The target was a HicB family protein from Flavobacterium, possibly a single domain of it.

Target sequence: MILNKNLMKVNVIIERGKDGTYGAYISSDNVPYGLIGEGKTVEEAKEDFYNSYEEMKEHYKVENKNFIELEFIFKS

Starting nanobody, numbered sequentially along the chain: QVQLQESGGGLVQAGGSLRLSCAASGRTVSDLTMAWFRQTPGKEREFVAAIFWSGDGTLYADSVKGRLTISRGNAKNTVSLQMNVLKPDDTAVYYCAAKDRALGSALPYWGQGTQVTVSS

In silico complex, binder last:
């Protein structure tokens, strides 16, 4: 299924913490919901972040709310 | 269900310190990934810091690194944000947010917010 809509582009920062865990967060102040990701590798943190996004989308659908869709630009 | 209540906000001079606290009920904070976000008028919430349910894992936005420290107080079932060397740009309403490790990655639980005002 192809959706024809504009996506909000956001920078997602991926950083390695002191304990070796990778975290992912949105570095802007224009997204009306919170997402974070966590993993043992960059790829796991990205995957967790995508899962958080999909769970948030489902939450908005269940609540019958308009969901602002995002396009992620990952930065490390 | 998780309920969160922030406290510790107030007015502080630039260069000063402030400690925010977030009390959780309905779940033990050691089972939660908890985060702080902040918001200024006309903008959405901006990520500040997080502490992961998996132990000592922490994450900080670049704008606060070296100045803010997030920590967990298991005995009081709280998460704290120690804020040092505060700047006027840190003025915002600070929100505590949480997700349960058993319920997925989204941050569905939020507090009501506490105002931090940094004056010069």
């Amino acid at each position: 299924m192809i959706l024809n809509k504009n996506l909000m582009k956001v920078n997602v920062i991926i950083e390695r913490g002191k304990d070796g865990t990778y975290g992912a967060y949105i570095s802007s102040d224009n997204v009306p919901y919170g997402l974070i990701g966590e993993g043992k590798t960059v790829e796991e943190a990205k995957e967790d972040f995508y899962n958080s996004y999909e769970e948030m989308k489902e939450h908005y659908k269940v609540e019958n709310k308009n969901f602002i869709e995002l396009e992620f630009i990952f930065k490390s | 269900q998780v309920q969160l209540q922030e406290s510790g906000g107030g007015l502080v001079q630039a260069g000063g310190s402030l400690r925010l606290s977030c009390a959780a009920s309905g779940r033990t904070v050691s089972d939660l990934t908890m985060a702080w976000f902040r918001q200024t008028p006309g903008k959405e919430r901006e990520f500040v810091a997080a502490i992961f349910w998996s132990g000592d894992g922490t994450l900080y936005a670049d704008s606060v690194k070296g100045r803010l420290t997030i920590s967990r107080g298991n005995a009081k079932n709280t998460v704290s944000l120690q804020m040092n060397v505060l700047k006027p740009d840190d003025t915002a309403v600070y929100y505590c947010a949480a997700k349960d490790r058993a319920l997925g990655s989204a941050l569905p639980y939020w507090g009501q917010g506490t105002q931090v005002t940094v004056s010069s």

All structures and binding effects were predicted from modelled interfaces, and none was measured.

## Candidate 1

D56Y with G57R was expected to lower affinity sharply relative to the starting design. In CDR2, Asp56 had grazed the target's loop residue Asp19, and the Gly57 backbone had hydrogen-bonded to it. The mutant could not be placed reliably, and the two mutations' effects could not be separated.

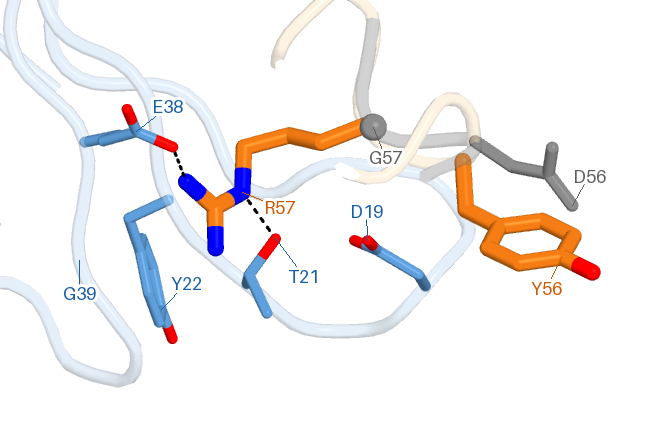
D56Y and G57R near target Asp19, Thr21 and Glu38, with old side chains gray, new ones orange and target residues blue. Dashes in these pictures mark polar contacts in a single prediction; the text goes by what most predictions agree on, which may be fewer bonds.

## Candidate 2

With A106Y in CDR3, the complex was predicted to be more stable. Ala106 had offered a backbone hydrogen bond to Glu55 on a target helix. Tyrosine kept that bond and packed against Ser52, Glu55 and Met56, probably burying surface that alanine could not reach. This became the running best.

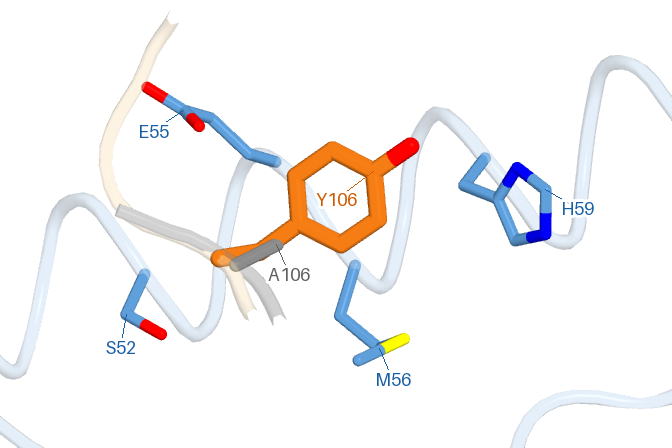
A106Y beside target Ser52, Glu55, Met56 and His59.

## Candidate 3

The predicted binding verdict for D56E with Y106A was much worse. Glu56 replaced packing against target Asp19 with a backbone hydrogen bond, while Ala106 gave up the side-chain packing on Glu55 and Met56. Binder Lys99 gained a hydrogen bond to the Ile36 backbone but lost its salt bridge with Glu38, and binder Ser105 lost its contacts with Asp48 and Asn51. Undoing the tyrosine probably contributed.

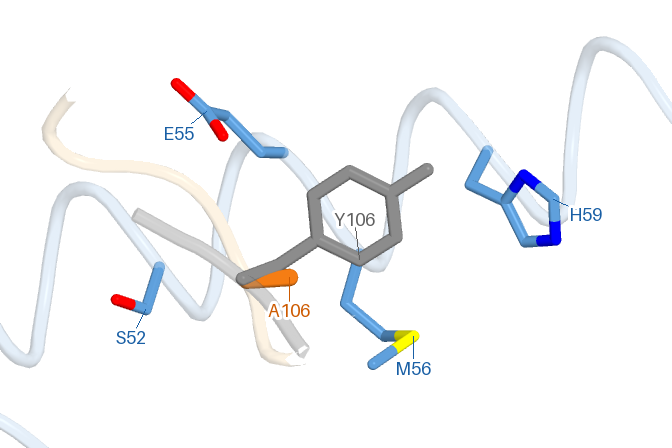
Y106A beside target Ser52, Glu55, Met56 and His59.

## Candidate 4

Scoring G104K with Y106G suggested far poorer predicted binding. Lys104 only brushed the target helix, much as glycine had, and formed no salt bridge with nearby Glu55. Gly106 lost tyrosine's packing and backbone bond, and binder Lys99 and Ser105 lost their links to Glu38 and Asp48, respectively. CDR3 seemed to have loosened its hold.

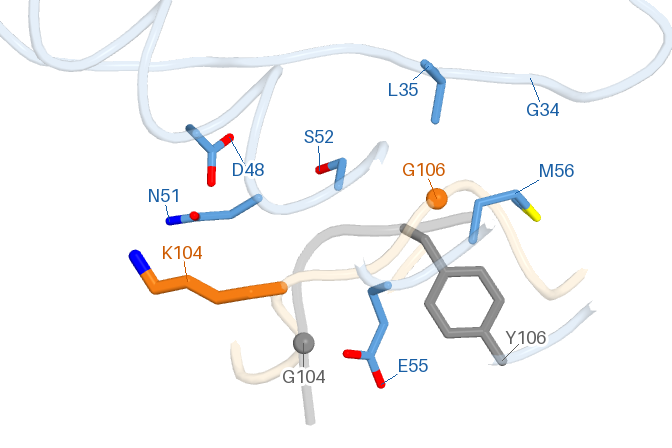
G104K and Y106G near target Asn51, Ser52, Glu55 and Met56.

## Candidate 5

M34I gave essentially no change in predicted binding. Neither methionine nor isoleucine at this CDR1 position touched the target consistently, as expected of a side chain that usually faces the nanobody's core. The mutation was not carried forward.

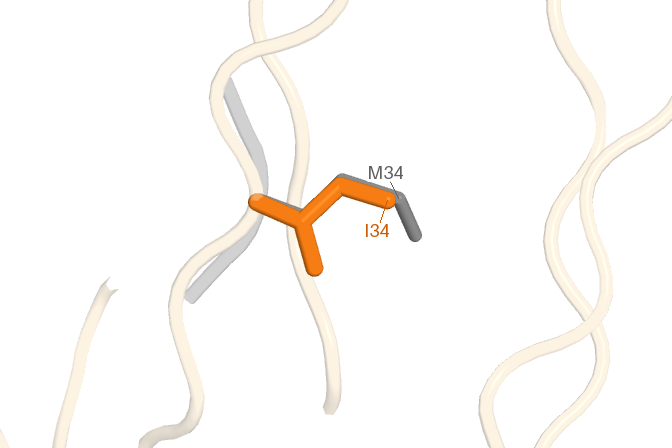
M34I, with no target residue close enough to be drawn.

## Candidate 6

F52N was expected to reduce affinity greatly. The CDR2 residue Phe52 had rested on Thr21, Gly23 and Glu38 in the target's strands, and with asparagine no dependable binding pose emerged. A glycine in a strand leaves a flat patch that an aromatic ring can cover, which a small polar amide probably could not do.

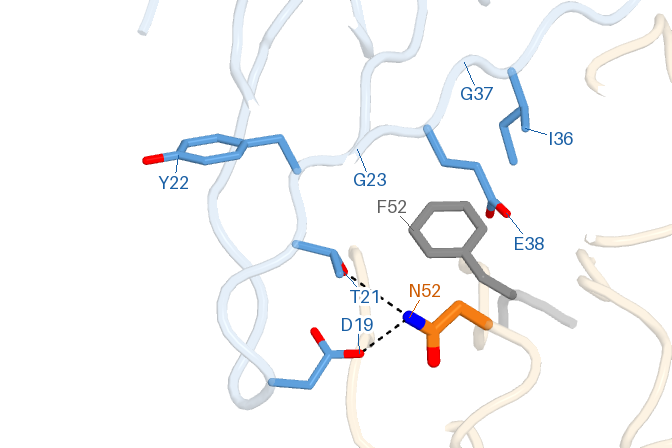
F52N near target Thr21, Gly23 and Glu38.

## Candidate 7

Had the binder acquired D56Y and K99G, the modelled complex would have been far less stable. Asp56 had packed against target Asp19, and Lys99 in CDR3 had formed salt bridges with Glu38 and Asp48. The mutant's placement was uncertain. Removing a positive charge from this acidic patch was a plausible cause, though D56Y could also have been responsible.

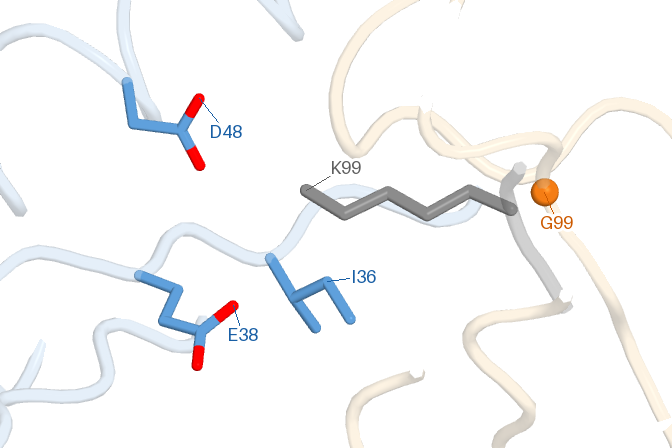
K99G near target Ile36, Glu38 and Asp48.

## Candidate 8

For D56Y with S105D, predicted binding worsened greatly. Ser105 had fitted closely against the target helix, hydrogen-bonding to Asp48 and, through its backbone, to Ser52 and Glu55. No reliable complex was obtained. Aspartate there might have been repelled by Asp48 and Glu55, but its effect was again entangled with that of D56Y.

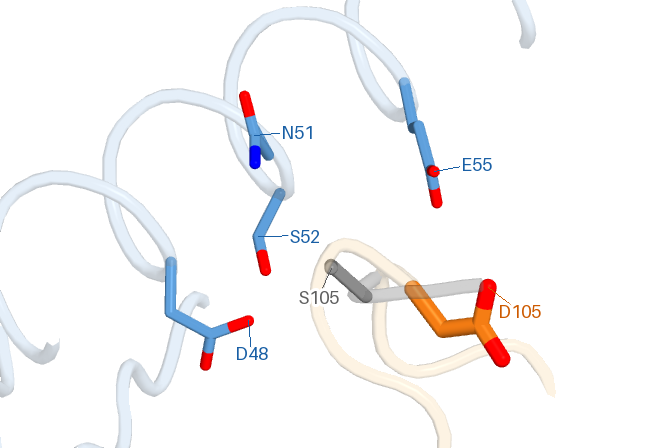
S105D near target Asp48, Asn51, Ser52 and Glu55.

## Candidate 9

Scoring D56S with Y106D pointed to much weaker predicted binding. The mutations replaced the residue lying against target Asp19 and the ring covering Ser52, Glu55 and Met56, and the binder's position became uncertain. A short, negative side chain seemed ill suited to a site between Glu55 and nonpolar Met56, although D56S was not tested alone.

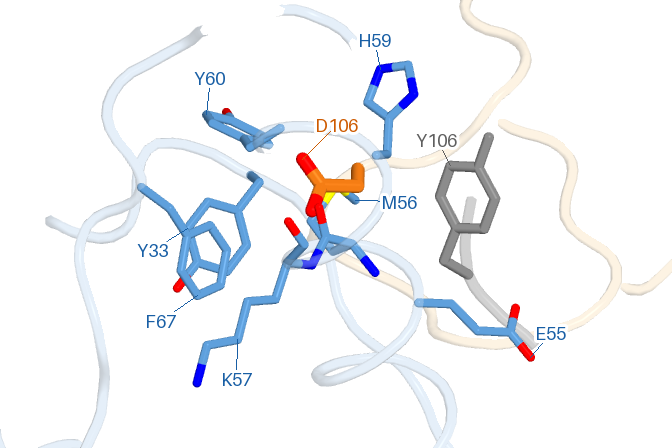
Y106D, laid onto the earlier design's pose, near target Glu55, Met56 and His59.

## Candidate 10

S105L with Y106P made a worse predicted binder. Leu105 retained only the backbone bond to target Ser52 and had no hydroxyl to offer Asp48. Pro106 still packed on Glu55 and Met56 but, lacking an amide hydrogen, lost the backbone bond to Glu55. Binder Lys99 also parted from Glu38. Nonpolar contact apparently did not make up for these polar losses.

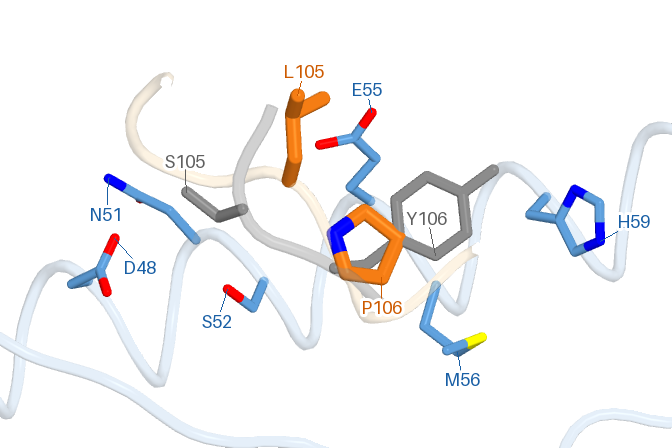
S105L and Y106P near target Asp48, Ser52, Glu55 and Met56.

## Candidate 11

W53S with Y106M was expected to raise affinity. Met106 kept the backbone bond to target Glu55 and packed along Glu55, Met56 and His59, reaching farther along the helix while giving up Ser52. In CDR2, Ser53 lost tryptophan's hydrogen bond to Glu38, but binder Arg101 now packed against that glutamate and formed a salt bridge with it, perhaps using the vacated space. Neither mutation could be credited alone, and both entered the running best.

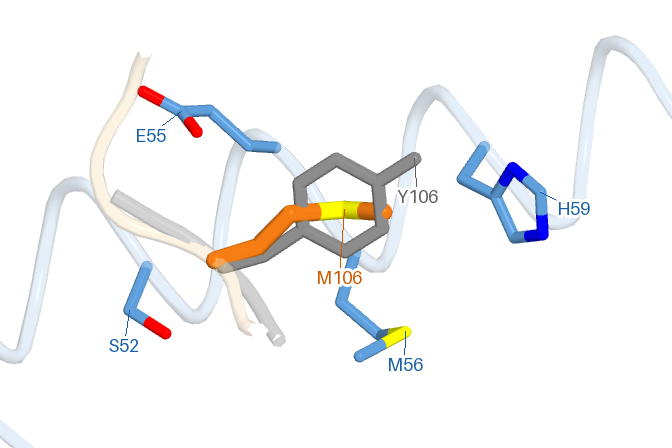
Y106M beside target Ser52, Glu55, Met56 and His59.

## Candidate 12

With T58N in CDR2, the complex was predicted to be much less stable. Both residues merely skimmed target Gly17, so the local contacts did not explain the result. Elsewhere in the binder, Asp56 gained packing on Asp19, but Arg101 lost Glu38 and Ser105 lost its bond to Asp48. Threonine, which favors strands, may have helped hold the binder's shape.

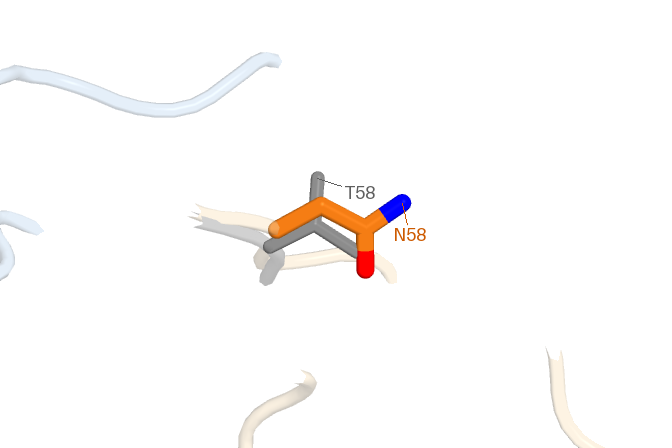
T58N, with no target residue close enough to be drawn.

## Candidate 13

The verdict on L59W with R101K was worsened binding in the prediction. Leu59 in CDR2 had packed on target Gly23 and Tyr25, whereas tryptophan spread over Glu15, Gly17, Thr21, Tyr22 and Gly23 and left Tyr25. Binder Tyr60 took over Asp62's backbone bond to Tyr25, and Phe52 lost Thr21. Lys101 kept the salt bridge with Asp48 but not Glu38. Either crowding by tryptophan or the loss of arginine's broader charged group could have been responsible.

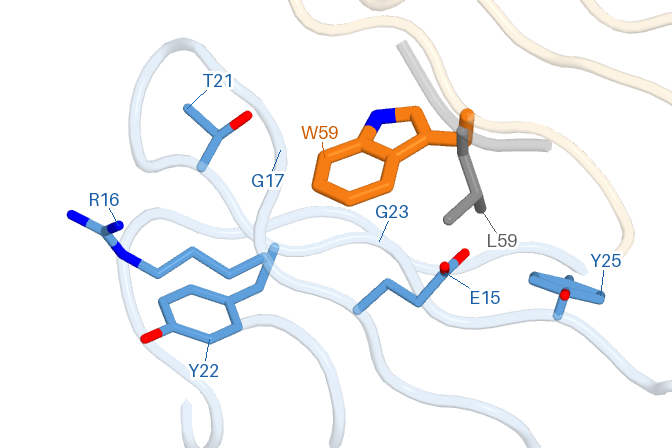
L59W near target Glu15, Gly17, Thr21, Gly23 and Tyr25.

## Candidate 14

Scoring M106S suggested poorer predicted binding. Serine preserved the backbone bond to target Glu55 and added a side-chain hydrogen bond to it, but lost the packing on Glu55, Met56 and His59. This single mutation implied that covering the helix mattered more here than an extra polar contact.

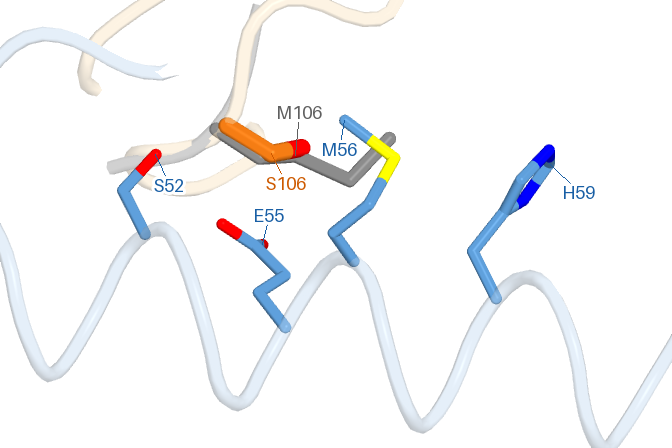
M106S beside target Ser52, Glu55, Met56 and His59.

## Candidate 15

A35L yielded a far worse predicted binder. Ala35, at the end of CDR1, had scarcely reached target Ile36. Leucine packed against it, and binder Phe52, Leu59 and Leu107 gained contacts with Ile36, Glu15 and Gly34, respectively. These gains did not explain the outcome, though the larger side chain may have strained a tight space.

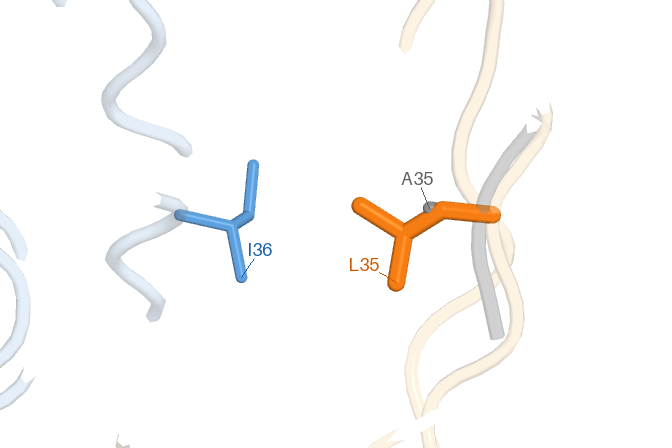
A35L beside target Ile36.

## Candidate 16

G57Y was expected to cause a large drop in affinity. The Gly57 backbone had hydrogen-bonded to target Asp19, and with tyrosine the binder found no convincing placement. This CDR2 turn may have needed either the close approach or the backbone angles that glycine allows.

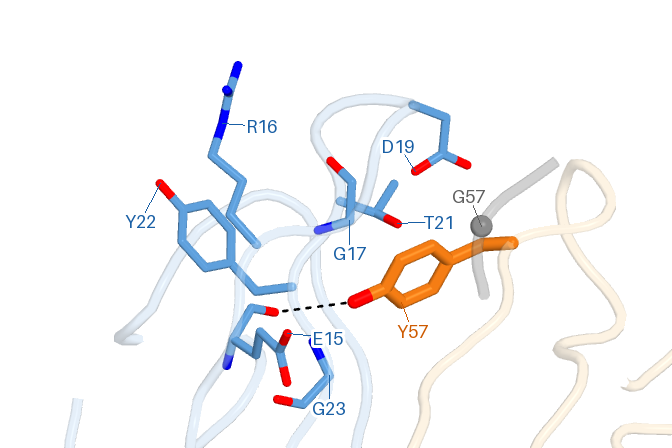
G57Y near target Gly17, Asp19 and Thr21.

## Candidate 17

Had the binder taken on K99W and R101D, the computed complex would have been far less stable. Both original residues had formed salt bridges with target Glu38 and Asp48. Trp99 packed on Ile36 instead, and Asp101 made no lasting contact. Binder Phe52 shifted from Thr21 toward Ile36 and Gly37, Ser54 replaced Thr33 in bonding to Glu38, and Ser105 lost Asp48. Together the mutations probably left the acidic patch without compensating charge.

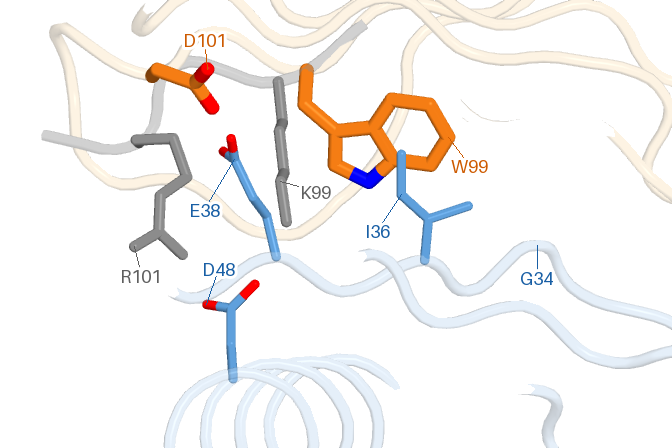
K99W and R101D near target Ile36, Glu38 and Asp48.

## Candidate 18

For G57K, the predicted verdict was greatly worsened binding. Although lysine might in principle have paired with target Asp19, which the glycine backbone had bonded, no trustworthy pose resulted. With the arginine and tyrosine variants, this suggested a limit of space or backbone shape that favorable charge could not overcome.

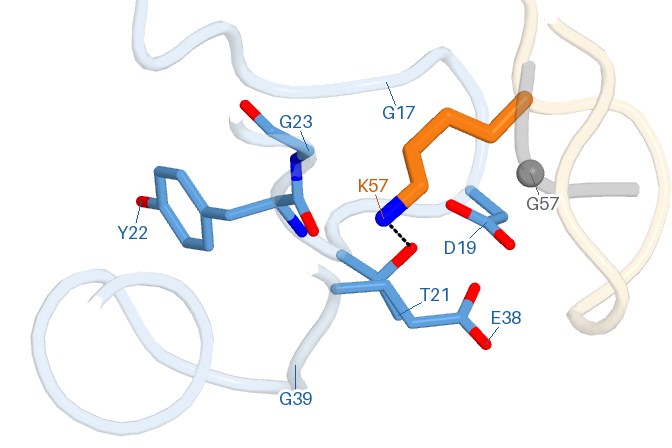
G57K near target Asp19, Thr21 and Glu38.

## Final design and target preferences

Candidate 11 was the overall best. It differed from the start by W53S and A106M, the latter reached by way of tyrosine, and was predicted to bind far better, with a confidently modelled interface.

Final sequence: QVQLQESGGGLVQAGGSLRLSCAASGRTVSDLTMAWFRQTPGKEREFVAAIFSSGDGTLYADSVKGRLTISRGNAKNTVSLQMNVLKPDDTAVYYCAAKDRALGSMLPYWGQGTQVTVSS

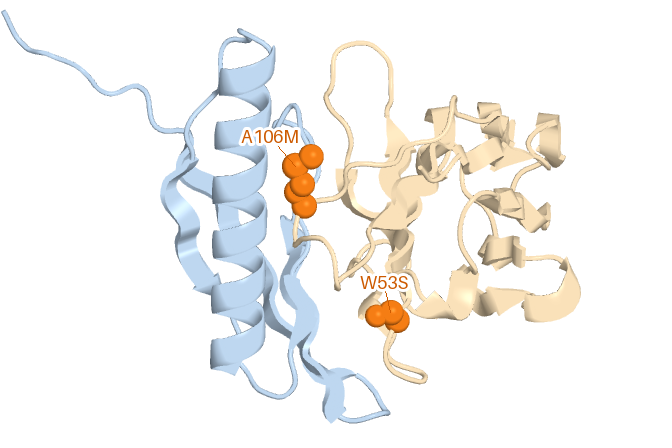
The final complex, with the target pale blue, the binder pale orange and side chains that differ from the start as orange spheres.

On the target helix, the predictions favored a large, uncharged side chain at binder position 106, methionine or tyrosine, covering Glu55 and Met56 while keeping the backbone bond to Glu55. Beside it they favored a small hydrogen-bonding residue, Ser105, facing Asp48. The acidic pair Glu38 and Asp48 was best met by positive Lys99 and Arg101, with binder Thr33 also bonding to Glu38. On the strands, the favored designs had aromatic Phe52 over Gly23, Leu59 against Tyr25 and glycine at position 57 next to Asp19.

Framework residues supplied the rest of the interface but were not varied. Binder Phe37, Phe47 and Trp110 packed on target Gly34, Tyr25 and Ile36, Glu44 lay along the loop from Asp29 to Pro32, and Lys43 and Lys65 paired with Asp29 and Glu15.

The predictions disfavored added bulk at binder positions 35 and 57, asparagine at 52 or 58, and small residues at 106. Candidates that replaced Asp56, removed positive charge from CDR3 or added aspartate there also fared poorly, though always with more than one mutation. Additional contacts alone did not ensure better predicted binding.